User: The target is the type IV pilus biogenesis protein PilF, from an unclassified Psychrobacter.

Target sequence: MNTSKKAIALDKDFVQAHNNYGVYLSQTKRYREAAEQFEIAGATLGYEGRIGALENLGRTYLQLGDNSAASKAFLRALDGNRNSIIAHIELVDLLLDQQRVPQAQRLYDETLILVQGQGISPRLLLQGIKLAAAQNNITTRQQLAQQLLSAYPLSDEAKQLKTWLNNPEAPWK

Starting minibinder: MPYLSPESMRLLRELYRYIIRTLEKQGVELSPRLKEMLPAELFAIMQNAVDKLDEGEDSEEVLKEIKKQVDKVIRLFKKASKQ

All structures and binding changes discussed here are computational predictions, not experimental observations.

What does E36->A/A40->I do to the binder?

Expert: Predicted affinity is far lower, so the starting design remains the current lead. In the binder's second helix, E36 packs against and hydrogen-bonds to target Y21 and forms a salt bridge with target R30, while A40 rests against target Y21 and Y24. The mutant cannot be placed reliably. Alanine cannot make those polar bonds and isoleucine may crowd the tyrosines, but their effects are not separated.

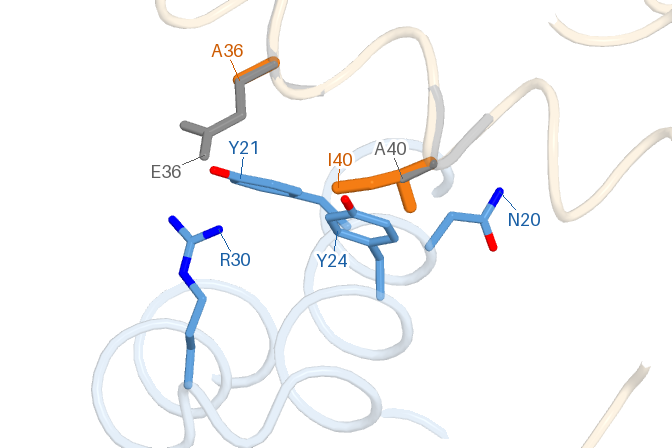
E36->A/A40->I overlaid on the earlier pose near target N20, Y21, Y24 and R30, with old side chains gray, new ones orange and target residues blue. Dashes in these pictures mark polar contacts in a single prediction; the text counts only contacts that most of the models share.

User: What about R33->E/E65->D?

Expert: This mutant outperforms the start in silico and becomes the current lead. Binder R33, in helix 2, has no persistent partner, whereas glutamate there grazes target Q37. Position 65, in helix 3, makes no lasting contact before or after. The charge reversal may help, but so faint a contact explains little.

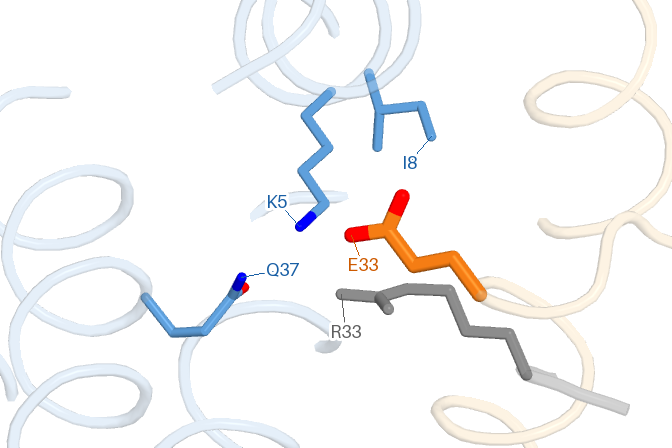
R33->E with target K5, I8 and Q37.

User: How does E36->L/A80->L fare?

Expert: The modelled interaction gets much weaker, and the lead stands. Leucine cannot reproduce E36's polar bonds to target Y21 and R30. In helix 3, binder A80 lies against target F14, where a larger side chain may not fit. Both explanations are inferences, since no dependable binding arrangement emerges.

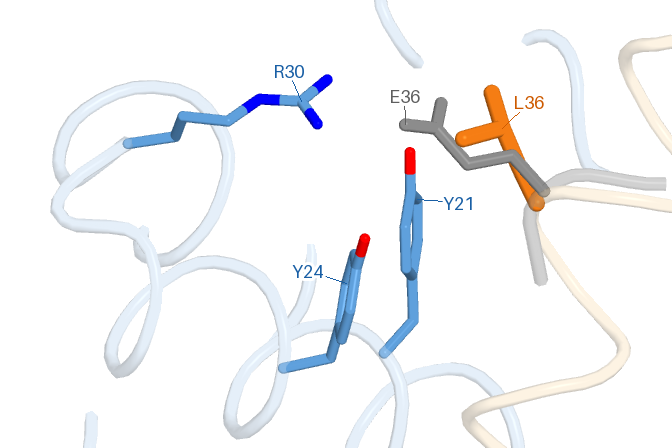
E36->L with target Y21, Y24 and R30.

User: And E41->S/I66->Y/Q69->E?

Expert: The predicted effect is positive, and all three substitutions join the current lead. Binder E41, in helix 2, touches target A17 and hydrogen-bonds to target N20. Serine keeps that bond with a shorter side chain, and binder F77 now meets A17. Positions 66 and 69, in helix 3, stay out of regular contact. Serine may allow a closer fit, though it is not tested alone.

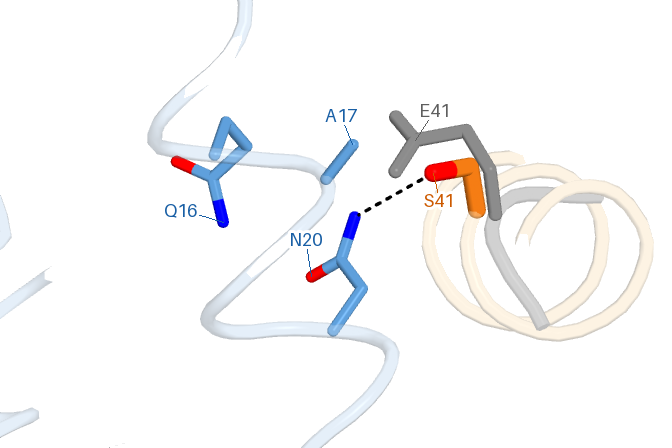
E41->S with target Q16, A17 and N20.

User: What happens with L34->E/E36->R?

Expert: It underperforms the current lead by a wide margin in silico and is dropped. Binder L34, in helix 2, covers target F14, a nonpolar ring poorly suited to glutamate. Arginine at 36 would replace the salt bridge to target R30 with two positive charges side by side. Either could explain why the mutant finds no convincing placement.

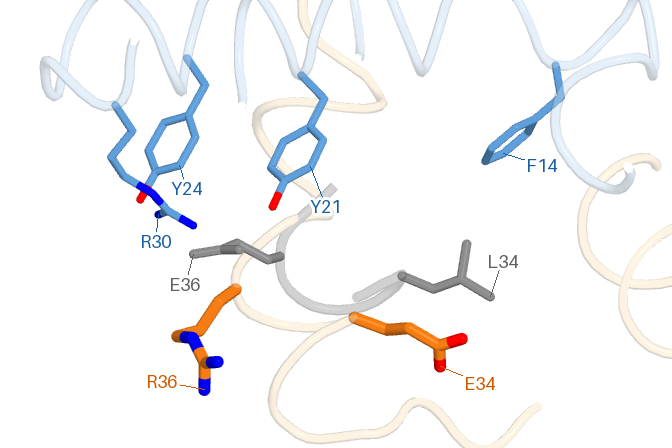
L34->E/E36->R overlaid on the earlier pose, with target F14, Y21, Y24 and R30.

User: What does F43->H do?

Expert: Predicted affinity is essentially unchanged, and the lead keeps F43. This helix 2 position touches target Y24 in the starting design, but has no stable contact in either the current lead or the mutant, which may be why the swap matters little.

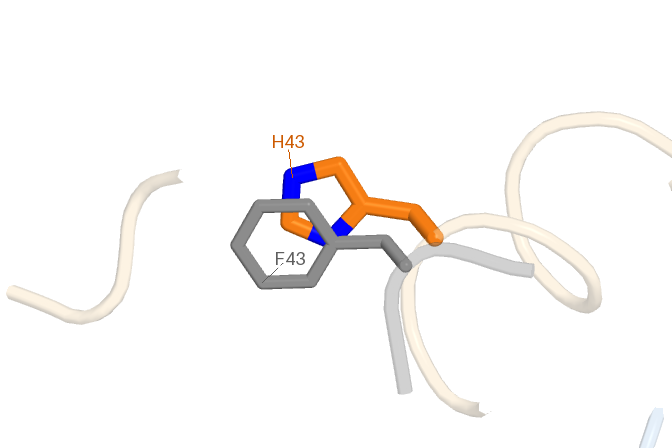
F43->H, with no target residue near enough to draw.

User: How about E33->Q/F77->M?

Expert: The predicted effect is strongly negative, so neither is kept. In the current lead, binder E33 lies against target K5, and F77, in helix 3, against target F14 and A17. Glutamine removes a negative charge beside the lysine, and methionine trades a flat ring for a flexible chain. The mutant's position is uncertain, as is which loss matters more.

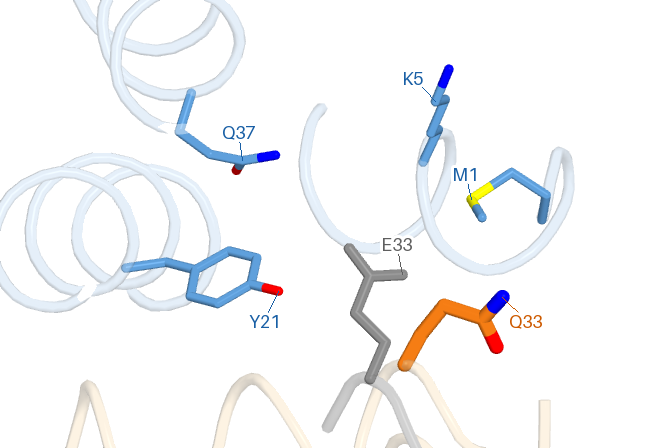
E33->Q with target M1, K5, Y21 and Q37.

User: And A40->P/F77->M?

Expert: Predicted affinity is again much lower, leaving the lead in place. Binder A40 nestles among target N20, Y21 and Y24, and proline could distort the helix there. F77's ring is also removed from target F14 and A17. Neither mutant carrying M77 so far yields a trustworthy complex, which casts suspicion on methionine without isolating it.

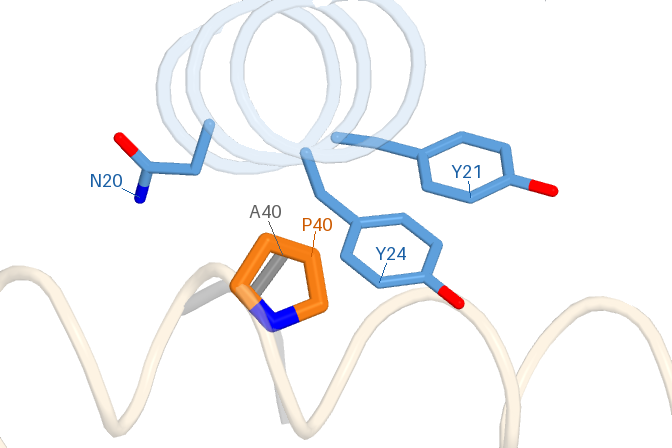
A40->P overlaid on the earlier pose, with target N20, Y21 and Y24.

User: What comes of L34->R/A40->F/S41->M?

Expert: The modelled interaction becomes far weaker, and the mutant is set aside. The binder shifts: position 34 moves from target F14 to I8, F40 adds target A17 to alanine's contacts, and position 41 exchanges its hydrogen bond to target N20 for packing against L10.

Binder M37 and F77 lose target F14, and binder L76 loses target D13. Binder I45 reaches F14 instead and E36 hydrogen-bonds to target Y24, but binder E33 approaches the target's like-charged E33. The larger side chains seem to force a poorer arrangement despite the new contacts.

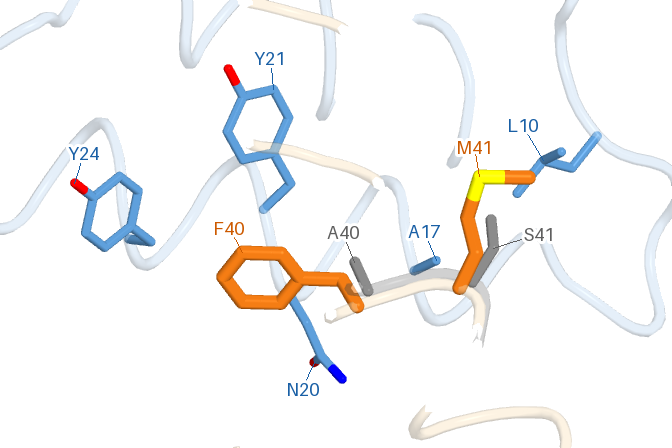
A40->F/S41->M with target L10, A17, N20, Y21 and Y24, the old binder overlaid on the new pose.

User: What about E36->I/M37->I/F77->Y?

Expert: In silico it greatly underperforms the lead, which stays. Binder M37, in helix 2, spans target F14, A17, H18 and Y21, and shorter, branched isoleucine may not reach them all. E36's polar bonds are also forfeited, and tyrosine at 77 brings a hydroxyl toward nonpolar F14 and A17. No reliable structure is available to check these possibilities.

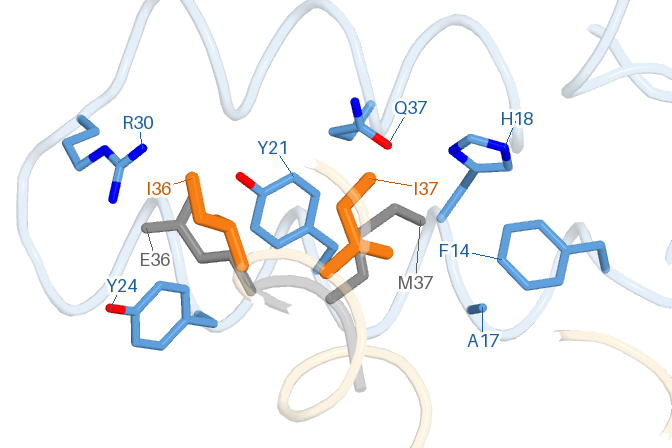
E36->I/M37->I overlaid on the earlier pose, with target residues including F14, A17, H18, Y21 and R30.

User: How does P2->R/L76->F compare?

Expert: Its predicted affinity is much lower, and it is not retained. Binder P2, in a loop, brushes target Q27, while arginine finds no regular partner. In helix 3, L76 packs against target D13; phenylalanine keeps that contact and adds target F14, but binder L34 loses F14. The new ring may disturb the packing there, although the loop substitution could also contribute.

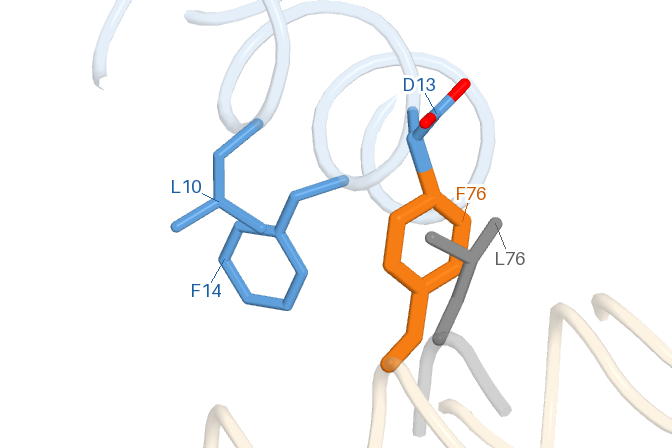
L76->F with target L10, D13 and F14.

User: And E36->I/A40->E/L76->Y?

Expert: This has a large negative predicted effect, so the lead is unchanged. Isoleucine cannot bond to target Y21 and R30 as E36 does, glutamate puts charge and bulk into A40's snug site, and tyrosine enlarges the side chain against target D13. These are plausible costs only, as the binding geometry is unresolved.

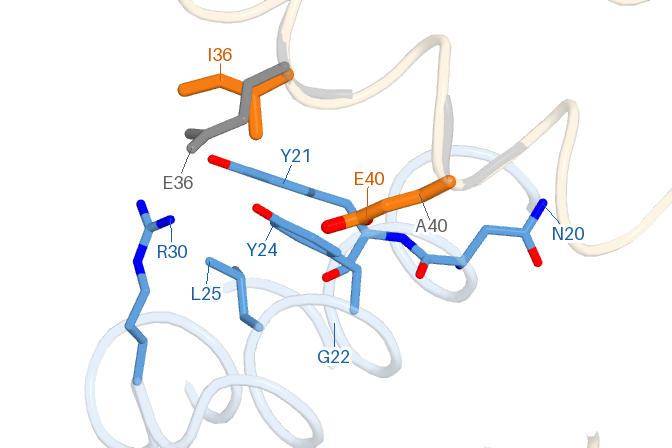
E36->I/A40->E overlaid on the earlier pose, with target residues including N20, Y21, Y24 and R30.

User: What does E33->D/M37->R/F77->M give?

Expert: A much weaker modelled interaction, and nothing carries forward. Aspartate shortens the side chain beside target K5, arginine puts a charge into M37's largely aromatic surroundings, and F77's ring is gone from target F14 and A17. Burying arginine is probably costly, but the mutant has no well-defined placement to confirm it.

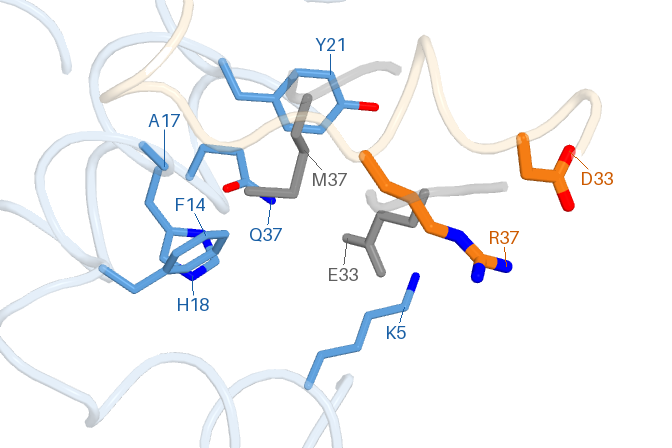
E33->D/M37->R overlaid on the earlier pose, with target K5, F14, A17, H18, Y21 and Q37.

User: How about E36->F/A40->S?

Expert: It underperforms heavily in silico and is discarded. Phenylalanine could in principle pack against target Y21, but offers neither E36's hydrogen bond nor its salt bridge. Serine adds a hydroxyl where A40 meets target N20, Y21 and Y24, perhaps with little room for it. Where this mutant sits remains unclear.

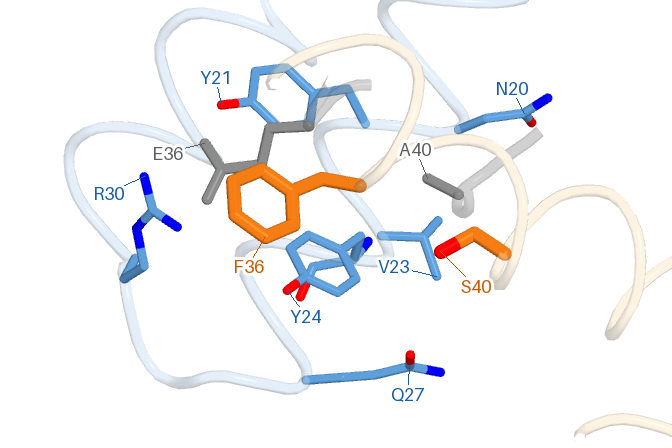
E36->F/A40->S with target N20, Y21, V23, Y24, Q27 and R30.

User: What happens with L34->H/E36->Q?

Expert: Predicted affinity is far lower, and the lead holds. The binder shifts, though H34 still touches target F14, and Q36 retains both the packing and the hydrogen bond with target Y21. The salt bridge to target R30 disappears. That suggests the charge matters, but histidine may also be a poorer partner than leucine for F14.

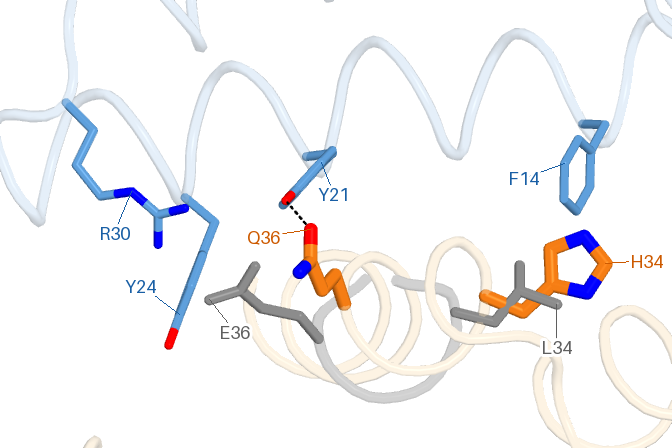
L34->H/E36->Q with target F14, Y21, Y24 and R30.

User: And E33->K/A44->L/F77->Y?

Expert: The predicted effect is sharply negative, and none is adopted. Lysine at 33 could repel E33's neighbour, target K5. Leucine may overfill the spot where A44, in helix 2, meets target N20, and tyrosine adds polarity beside target F14 and A17. Without a credible complex, these remain inferences.

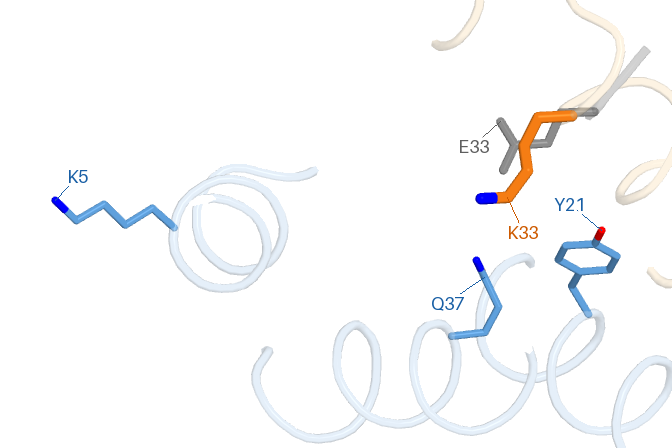
E33->K with target K5, Y21 and Q37.

User: What does A40->G do?

Expert: The modelled interaction gets stronger, making this mutant the current lead. Without alanine's methyl group, position 40 only skims target N20, Y21 and Y24, and binder E36 stops packing against Y21. In exchange, binder P39 meets target Y24, and binder L4 and F43 meet target Q27. Glycine usually costs helix stability, but here the space it frees appears to let other residues settle onto the target.

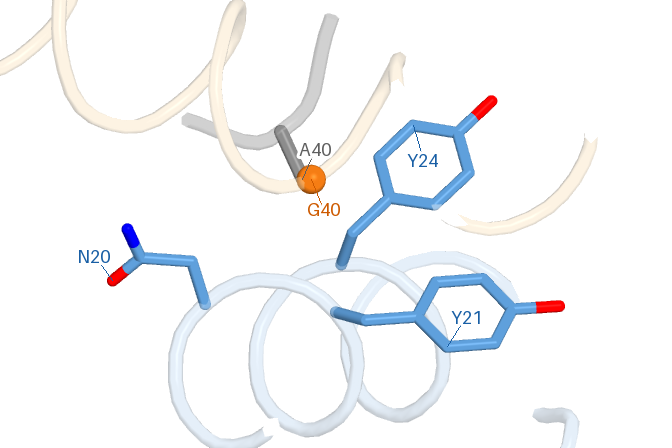
A40->G with target N20, Y21 and Y24.

User: Which design is best overall, and what does this target want from a binder?

Expert: The best carries R33->E/A40->G/E41->S/E65->D/I66->Y/Q69->E. It far outperforms the start in silico, and its interface is predicted with confidence.

Final sequence: MPYLSPESMRLLRELYRYIIRTLEKQGVELSPELKEMLPGSLFAIMQNAVDKLDEGEDSEEVLKDYKKEVDKVIRLFKKASKQ

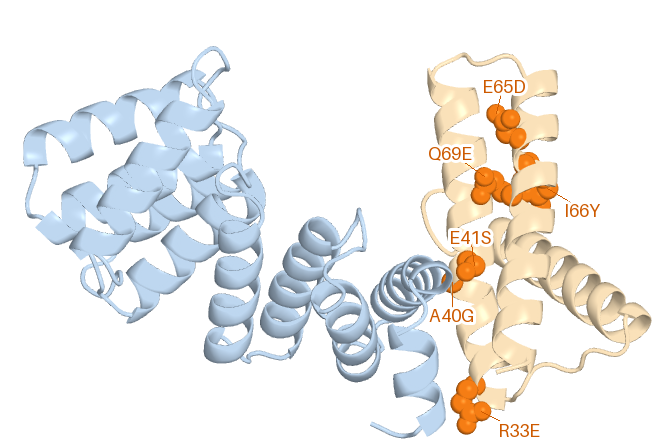
The final complex, with the target pale blue, the binder pale orange and side chains that differ from the start as orange spheres.

The predictions favor a nonpolar cluster around target F14, built from binder L34, M37, L76, F77 and A80. Flexible M37 also reaches target A17, H18 and Y21, while aromatic F77 covers A17. Further along, binder P39 and F43 pack against target Y24, F43 and L4 against target Q27, and L4 against target T28. Polar contacts complete the interface: binder K79 forms a salt bridge with target D13, and binder Q83 hydrogen-bonds to target D11.

Small residues are favored facing target N20 and the nearby tyrosines: glycine at binder position 40, the only improvement isolated in a single substitution, and more tentatively serine at 41 and alanine at 44. Glutamate is the safest choice at 33 and 36, although neither position is varied alone and neither is among the final design's main contacts.

The predictions argue against bulk or proline at 40, charged or polar residues in the cluster around F14, and reshaping that cluster with larger or differently shaped side chains. Those warnings come from combined substitutions, so each one's individual cost is uncertain.